# Designing an antibody Fv against a DUF2635 domain-containing protein

The target was a DUF2635 domain-containing protein from Alphaproteobacteria.

Target sequence: MTNFFLKPALGADGAPVLVRDPETHVPLSALGEWKQAVPYWMRRLRDGDVIDATPVADAVDRPRKRRPEPTAD

Starting Fv, with heavy (HC) and light (LC) chains each numbered sequentially: VH: EVQLLESGGGLVQPGGSLRLSCAASGFTFSSYDMNWVRQAPGKGLEWVSSISSDGSRIYYADSVKGRFTISRDNSKNTLYLQMNSLRAEDTAVYYCAGEDDSLAMDVWGQGTTVTVSS VL: DIQMTQSPSSLSASVGDRVTITCRSSQRIIISLNWYQQKPGKAPKLLIFVASNLQSGVPSRFRGSGSETDFTLTISGLQPEDSATYYCQQAISQTQTFGGGTKVEIK

Every structure and binding effect described here was predicted by computation, and none was measured.

## The light-chain edge and the target's arginine pair

Once LC p.Gln27Val was made, the binder was predicted to grip the target about as tightly as the incumbent, the best design so far and here still the starting Fv. Neither glutamine nor valine at this CDR-L1 position made steady contact with the target. LC Ile92 lost its packing against target Met42 without evident cost, and the edit was not kept.

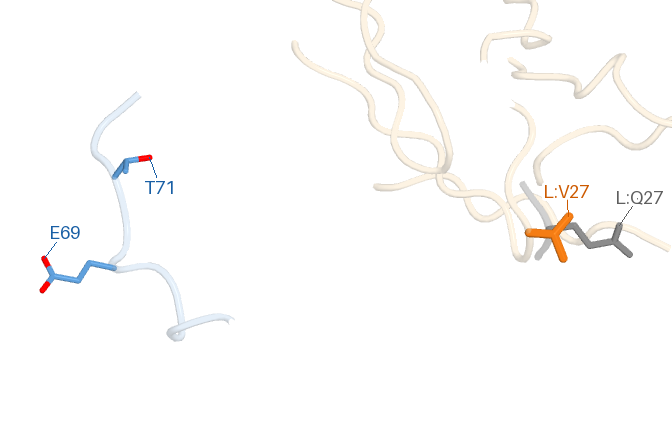
LC p.Gln27Val with target Glu69 and Thr71, showing the old side chain in gray, the new one in orange and target residues in blue. Dashes in these pictures mark polar contacts in a single prediction; the text follows the consensus of the predictions, so the two can differ.

The binder with HC p.Glu99Trp underperformed the incumbent in the prediction. In CDR-H3, Glu99 had formed salt bridges with both Arg43 and Arg46 on the target's helix. Tryptophan merely lay against Arg46, and LC Gln94 lost its hydrogen bond to that residue's backbone. An aromatic ring can stack on arginine, but this was apparently a poor exchange for a carboxylate serving two positive charges.

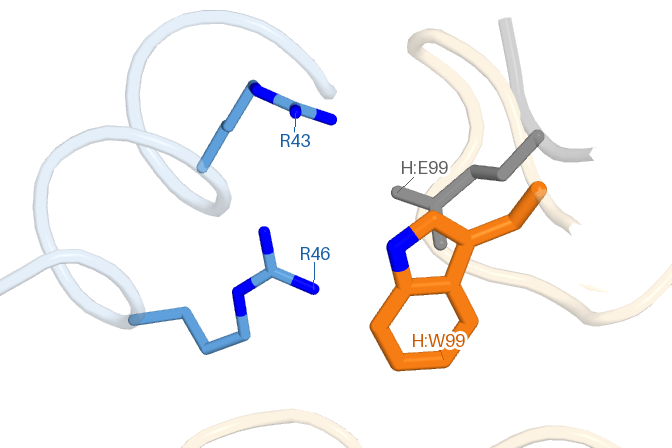
HC p.Glu99Trp with target Arg43 and Arg46.

When LC p.Ser93Gly was introduced into the incumbent, predicted binding was left essentially unchanged. Serine and glycine alike only grazed target Arg46 from CDR-L3. Packing on target Met42 passed from LC Ile92 to LC Ile31, and the LC Gln94 hydrogen bond disappeared, suggesting that this bond was dispensable. The mutant was set aside.

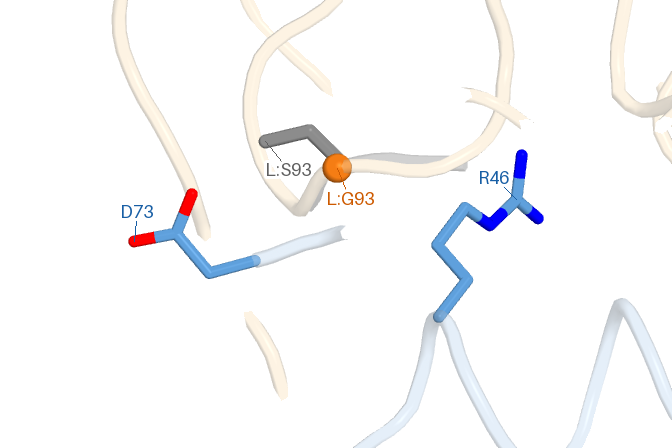
LC p.Ser93Gly with target Arg46 and Asp73.

## The surface around target Met42

In the HC p.Leu103Trp variant, predicted recognition of the target was far poorer than in the incumbent. Leu103 in CDR-H3 had packed against target Met42 and Arg43. The mutant could not be placed confidently on the target, so its contacts were unknown, although the indole may have been too large for the space that leucine filled.

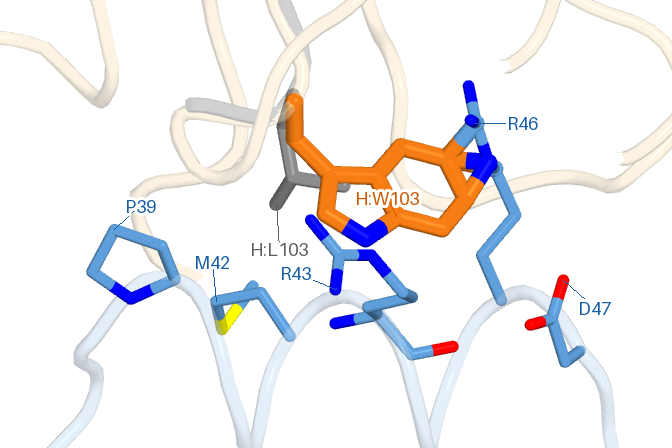
HC p.Leu103Trp with target Pro39, Met42, Arg43, Arg46 and Asp47.

Once LC p.Ile92Pro was made, the binder was expected to hold the target more loosely than the incumbent did. Ile92 in CDR-L3 had rested on target Met42 and Leu45, whereas proline only brushed these residues and Arg46. The salt bridge from HC Arg57 to target Asp47 and the LC Gln94 hydrogen bond were also lost. Proline probably lacked the reach to cover this hydrophobic patch, and its ring may have altered the loop.

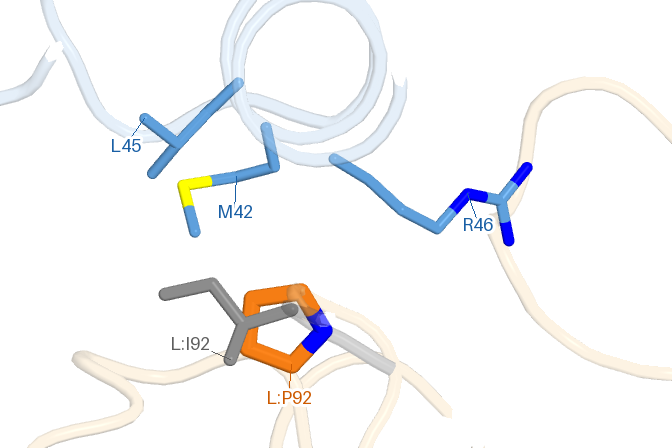
LC p.Ile92Pro with target Met42, Leu45 and Arg46.

The binder with HC p.Glu99Val, LC p.Ile29Val and LC p.Ile30Leu fell far short of the incumbent in predicted binding. No reliable arrangement of the complex emerged. Previously, HC Glu99 had paired with the two target arginines, LC Ile29 had skimmed target Met42, and LC Ile30 had packed on target Phe4 and Met42. Removing the carboxylate was a plausible liability, given the earlier tryptophan mutant, but the three effects could not be separated.

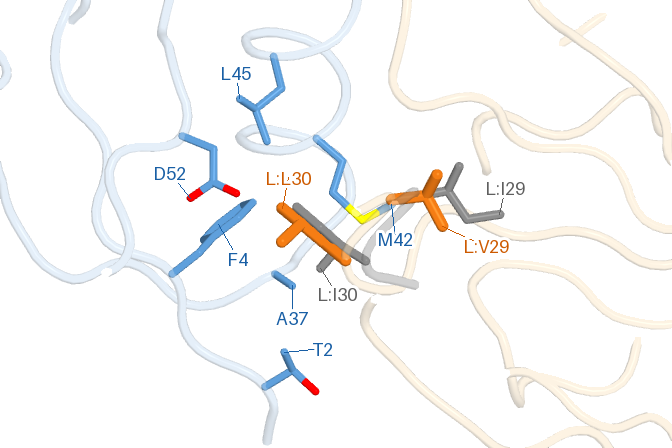
LC p.Ile30Leu and LC p.Ile29Val with target Thr2, Phe4, Ala37, Met42, Leu45 and Asp52.

When LC p.Ile31Phe was introduced, modelled binding was weakened. Phenylalanine packed on the same target loop residues, Thr2 and Ala37, as isoleucine had at this CDR-L1 position. The larger ring thus found no new partner, though the contacts did not explain why it fared worse.

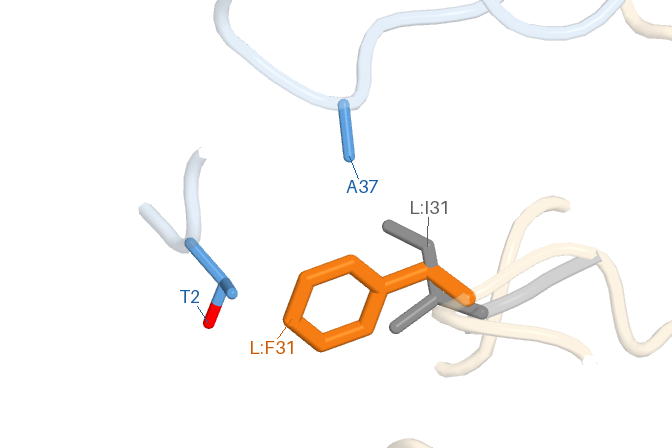
LC p.Ile31Phe with target Thr2 and Ala37.

In the variant combining HC p.Ser102Phe, HC p.Leu103Gly and LC p.Ile31Pro, computed recognition was much poorer than in the incumbent. The position of the bound Fv became uncertain. HC Ser102 had only grazed target Pro39, but the other edits replaced side chains that packed on the target: HC Leu103 on Met42 and Arg43, and LC Ile31 on Thr2 and Ala37. Glycine and proline also change backbone flexibility, so lost packing and altered loops might both have contributed.

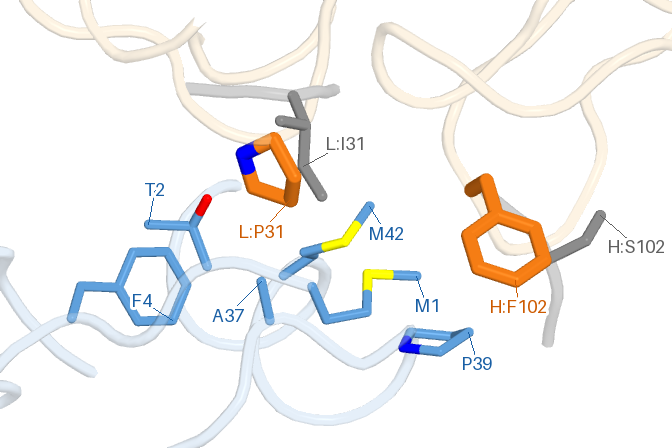
LC p.Ile31Pro and HC p.Ser102Phe with target Met1, Thr2, Phe4, Ala37, Pro39 and Met42.

Once HC p.Leu103Phe was made, the predicted grip on the target was looser than the incumbent's. Phenylalanine retained leucine's contacts with target Met42 and Arg43 and reached Pro39 and Arg46 as well. Touching more of the helix did not amount to fitting it better. As with tryptophan, a rigid ring seemed less suited to this space than a compact, branched side chain.

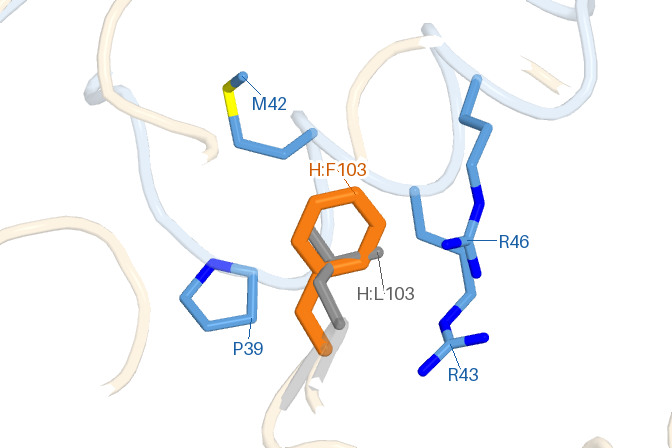
HC p.Leu103Phe with target Pro39, Met42, Arg43 and Arg46.

## CDR-L1 between the target's helix and strands

The binder with LC p.Ser32Ala was predicted to outbind the incumbent. Both side chains made only glancing contact with target Met42, so no new interaction accounted for the gain. Removing a hydroxyl beside the nonpolar methionine may have lowered the cost of excluding water. This mutant became the incumbent.

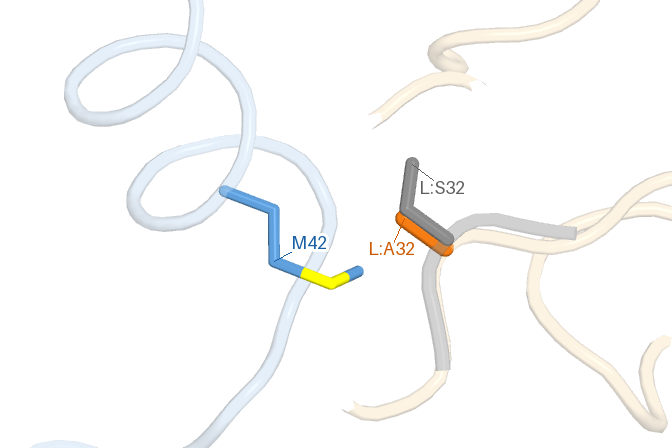
LC p.Ser32Ala with target Met42.

When LC p.Ile30Tyr was introduced into that new incumbent, predicted binding improved. Isoleucine had packed only on target Phe4 in this background. Tyrosine lay against target Thr2, Phe4, Leu45 and Asp52, and hydrogen-bonded to Asp52. A ring with a polar tip appeared well suited to a hydrophobic patch bordered by a carboxylate.

Neighbouring contacts shifted too. LC Arg28 gained a hydrogen bond to the backbone of target Asn3, LC Ala32 settled against target Met42, and LC Val50 met target Pro39, while LC Ile31 left target Thr2. The tyrosine was carried forward alongside LC Ala32.

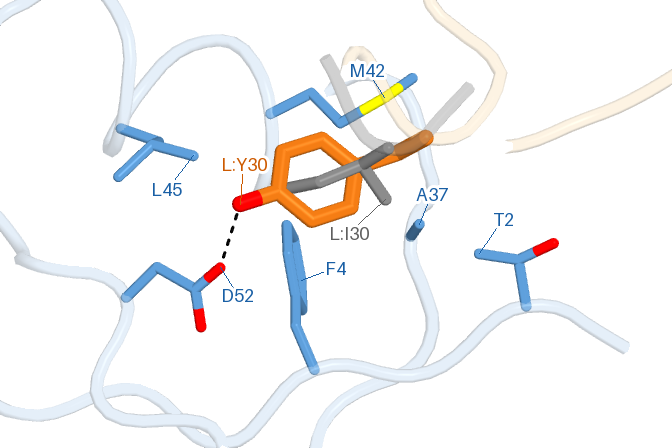
LC p.Ile30Tyr with target Thr2, Phe4, Ala37, Met42, Leu45 and Asp52.

## CDR-H3 and the adjoining light-chain loops

In the HC p.Ser102Phe variant, predicted recognition was about equal to that of the incumbent. Serine had no steady target contact in this background. Phenylalanine packed on target Pro39, but HC Leu103 lost its own contact there, so one residue may simply have replaced the other. The edit was not kept, although its tolerance here suggested that it had not by itself undone the earlier triple mutant.

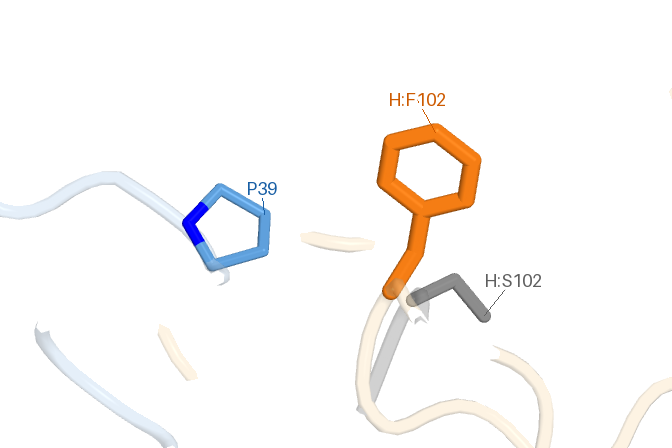
HC p.Ser102Phe with target Pro39.

Once HC p.Leu103Tyr was made, the binder was predicted to grip the target far more loosely than the incumbent did. Tyrosine preserved leucine's packing on target Pro39, Met42 and Arg43, added Arg46, and hydrogen-bonded to the Met42 backbone. LC Val50 meanwhile lost contact with target Pro39. These contacts alone did not explain so large a decline, but tryptophan, phenylalanine and tyrosine had now all fared worse than leucine, pointing to a limit on size or shape.

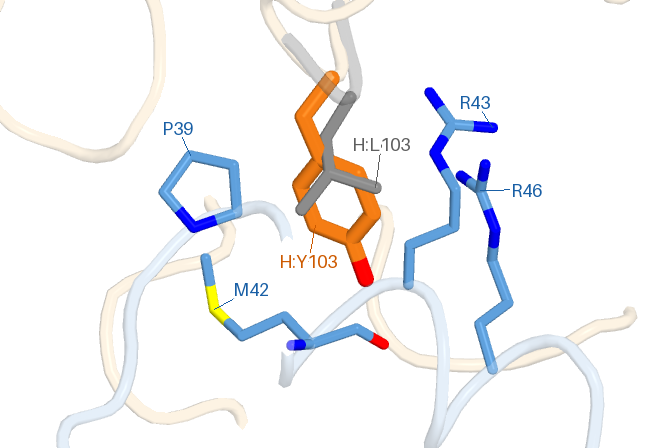
HC p.Leu103Tyr with target Pro39, Met42, Arg43 and Arg46.

The binder with HC p.Asp100Met, HC p.Asp101Gly and LC p.Tyr30Gly greatly underperformed the incumbent in the prediction. Both aspartates had lightly touched target Arg43, and HC Asp101 also Pro39. Methionine made no steady contact, and HC Gly101 only grazed Arg43. LC Gly30 gave up tyrosine's packing and hydrogen bond, leaving faint contacts with target Thr2, Phe4, Ala37 and Met42.

LC Arg28 gained packing on target Phe4, but LC Ile31 lost target Met42, and both LC Ala91 and LC Gln94 lost contacts with target Arg46. Removal of the tyrosine was a likely contributor, although this mutant did not isolate it.

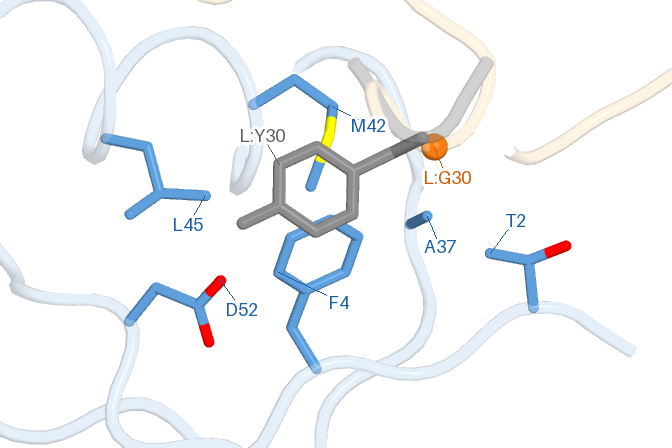
LC p.Tyr30Gly with target Thr2, Phe4, Ala37, Met42, Leu45 and Asp52.

When LC p.Ile92Glu was introduced, computed binding was weakened. Like proline before it, glutamate only brushed target Met42, Leu45 and Arg46, forming no salt bridge to offset isoleucine's lost packing. Both substitutions therefore suggested a need for hydrophobic bulk here.

Elsewhere, LC Tyr30 and LC Ile31 gained packing on target Met42 and Val38, respectively. However, HC Leu103 left target Pro39, LC Ala32 left target Met42, and LC Ala91 lost its backbone hydrogen bond to target Arg46. HC Asp33 also came close to the like charge of target Asp47.

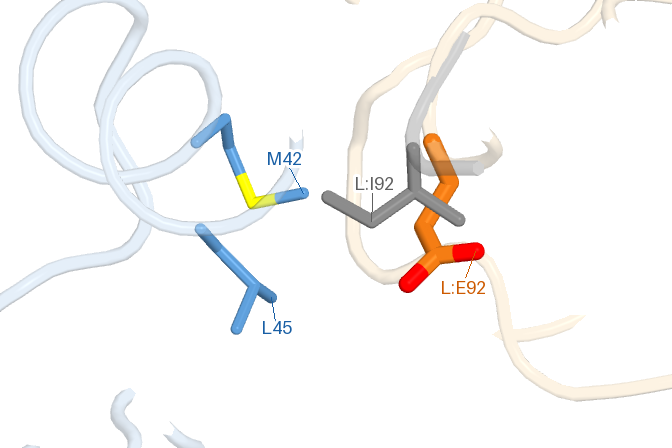
LC p.Ile92Glu with target Met42 and Leu45.

In the variant combining HC p.Asp100Asn, HC p.Asp101Tyr and LC p.Ile31Val, predicted recognition was improved over the incumbent. HC Asn100 hydrogen-bonded through its backbone to target Arg43, restoring a bond that aspartate had made in the starting Fv but not in the incumbent. HC Tyr101 packed on target Pro39 and Tyr40, where aspartate had only skimmed Pro39 and Arg43. LC Val31 kept isoleucine's contacts with target Ala37 and Met42.

HC Leu103 and LC Val50 relinquished target Pro39, and LC Tyr30 left target Thr2. Aromatic rings often pack well against proline and tyrosine, which offered one explanation for the gain, but no single edit could be credited. All three were kept.

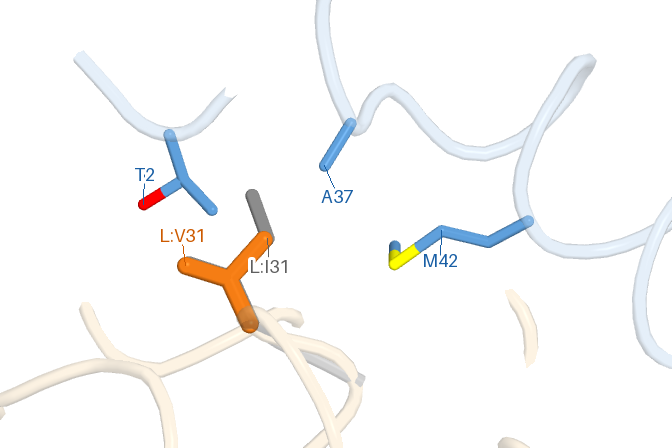
LC p.Ile31Val with target Thr2, Ala37 and Met42.

## The assembled interface

The best design carried HC p.Asp100Asn, HC p.Asp101Tyr, LC p.Ile30Tyr, LC p.Ile31Val and LC p.Ser32Ala. It was predicted to bind far better than the starting Fv, with a confidently modelled interface.

Final Fv: VH: EVQLLESGGGLVQPGGSLRLSCAASGFTFSSYDMNWVRQAPGKGLEWVSSISSDGSRIYYADSVKGRFTISRDNSKNTLYLQMNSLRAEDTAVYYCAGENYSLAMDVWGQGTTVTVSS VL: DIQMTQSPSSLSASVGDRVTITCRSSQRIYVALNWYQQKPGKAPKLLIFVASNLQSGVPSRFRGSGSETDFTLTISGLQPEDSATYYCQQAISQTQTFGGGTKVEIK

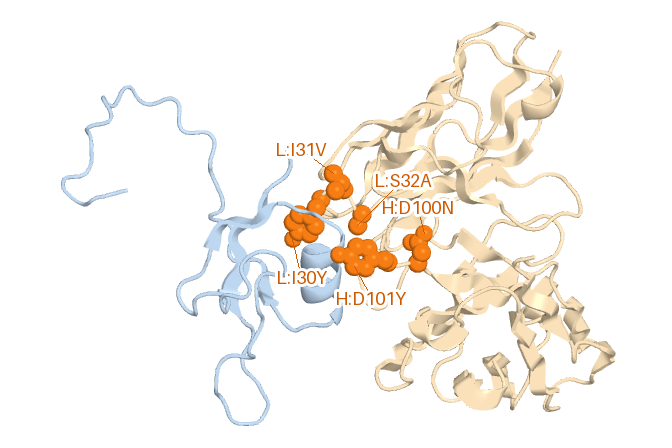
The whole final complex, with the target in pale blue, the binder in pale orange and side chains that differ from the start as orange spheres.

The predictions favored complementary charges around the target's helix. Acidic HC Asp33 and HC Glu99 paired with target Arg43 and Arg46, while basic HC Arg57 met target Asp47 and Asp49, and LC Arg28 met target Asp52. Of these binder positions, only HC Glu99 was varied, so the others rested on modelled contacts alone.

Around target Met42 and Leu45, the predictions favored aliphatic side chains: leucine at HC 103, isoleucine at LC 92 and a small alanine at LC 32. Aromatic bulk was preferred at LC 30, where tyrosine could both cover target Phe4 and Leu45 and bond to Asp52. Tyrosine at HC 101, facing target Pro39 and Tyr40, was supported only in combination with HC Asn100 and LC Val31.

The predictions argued against aromatic rings at HC 103, phenylalanine at LC 31, proline or glutamate at LC 92, and loss of the charge at HC 99. The single edits at LC 27, LC 93 and HC 102 made little difference. Overall, they favored side chains matched in shape and polarity to their patch of the target over those that merely touched more of it.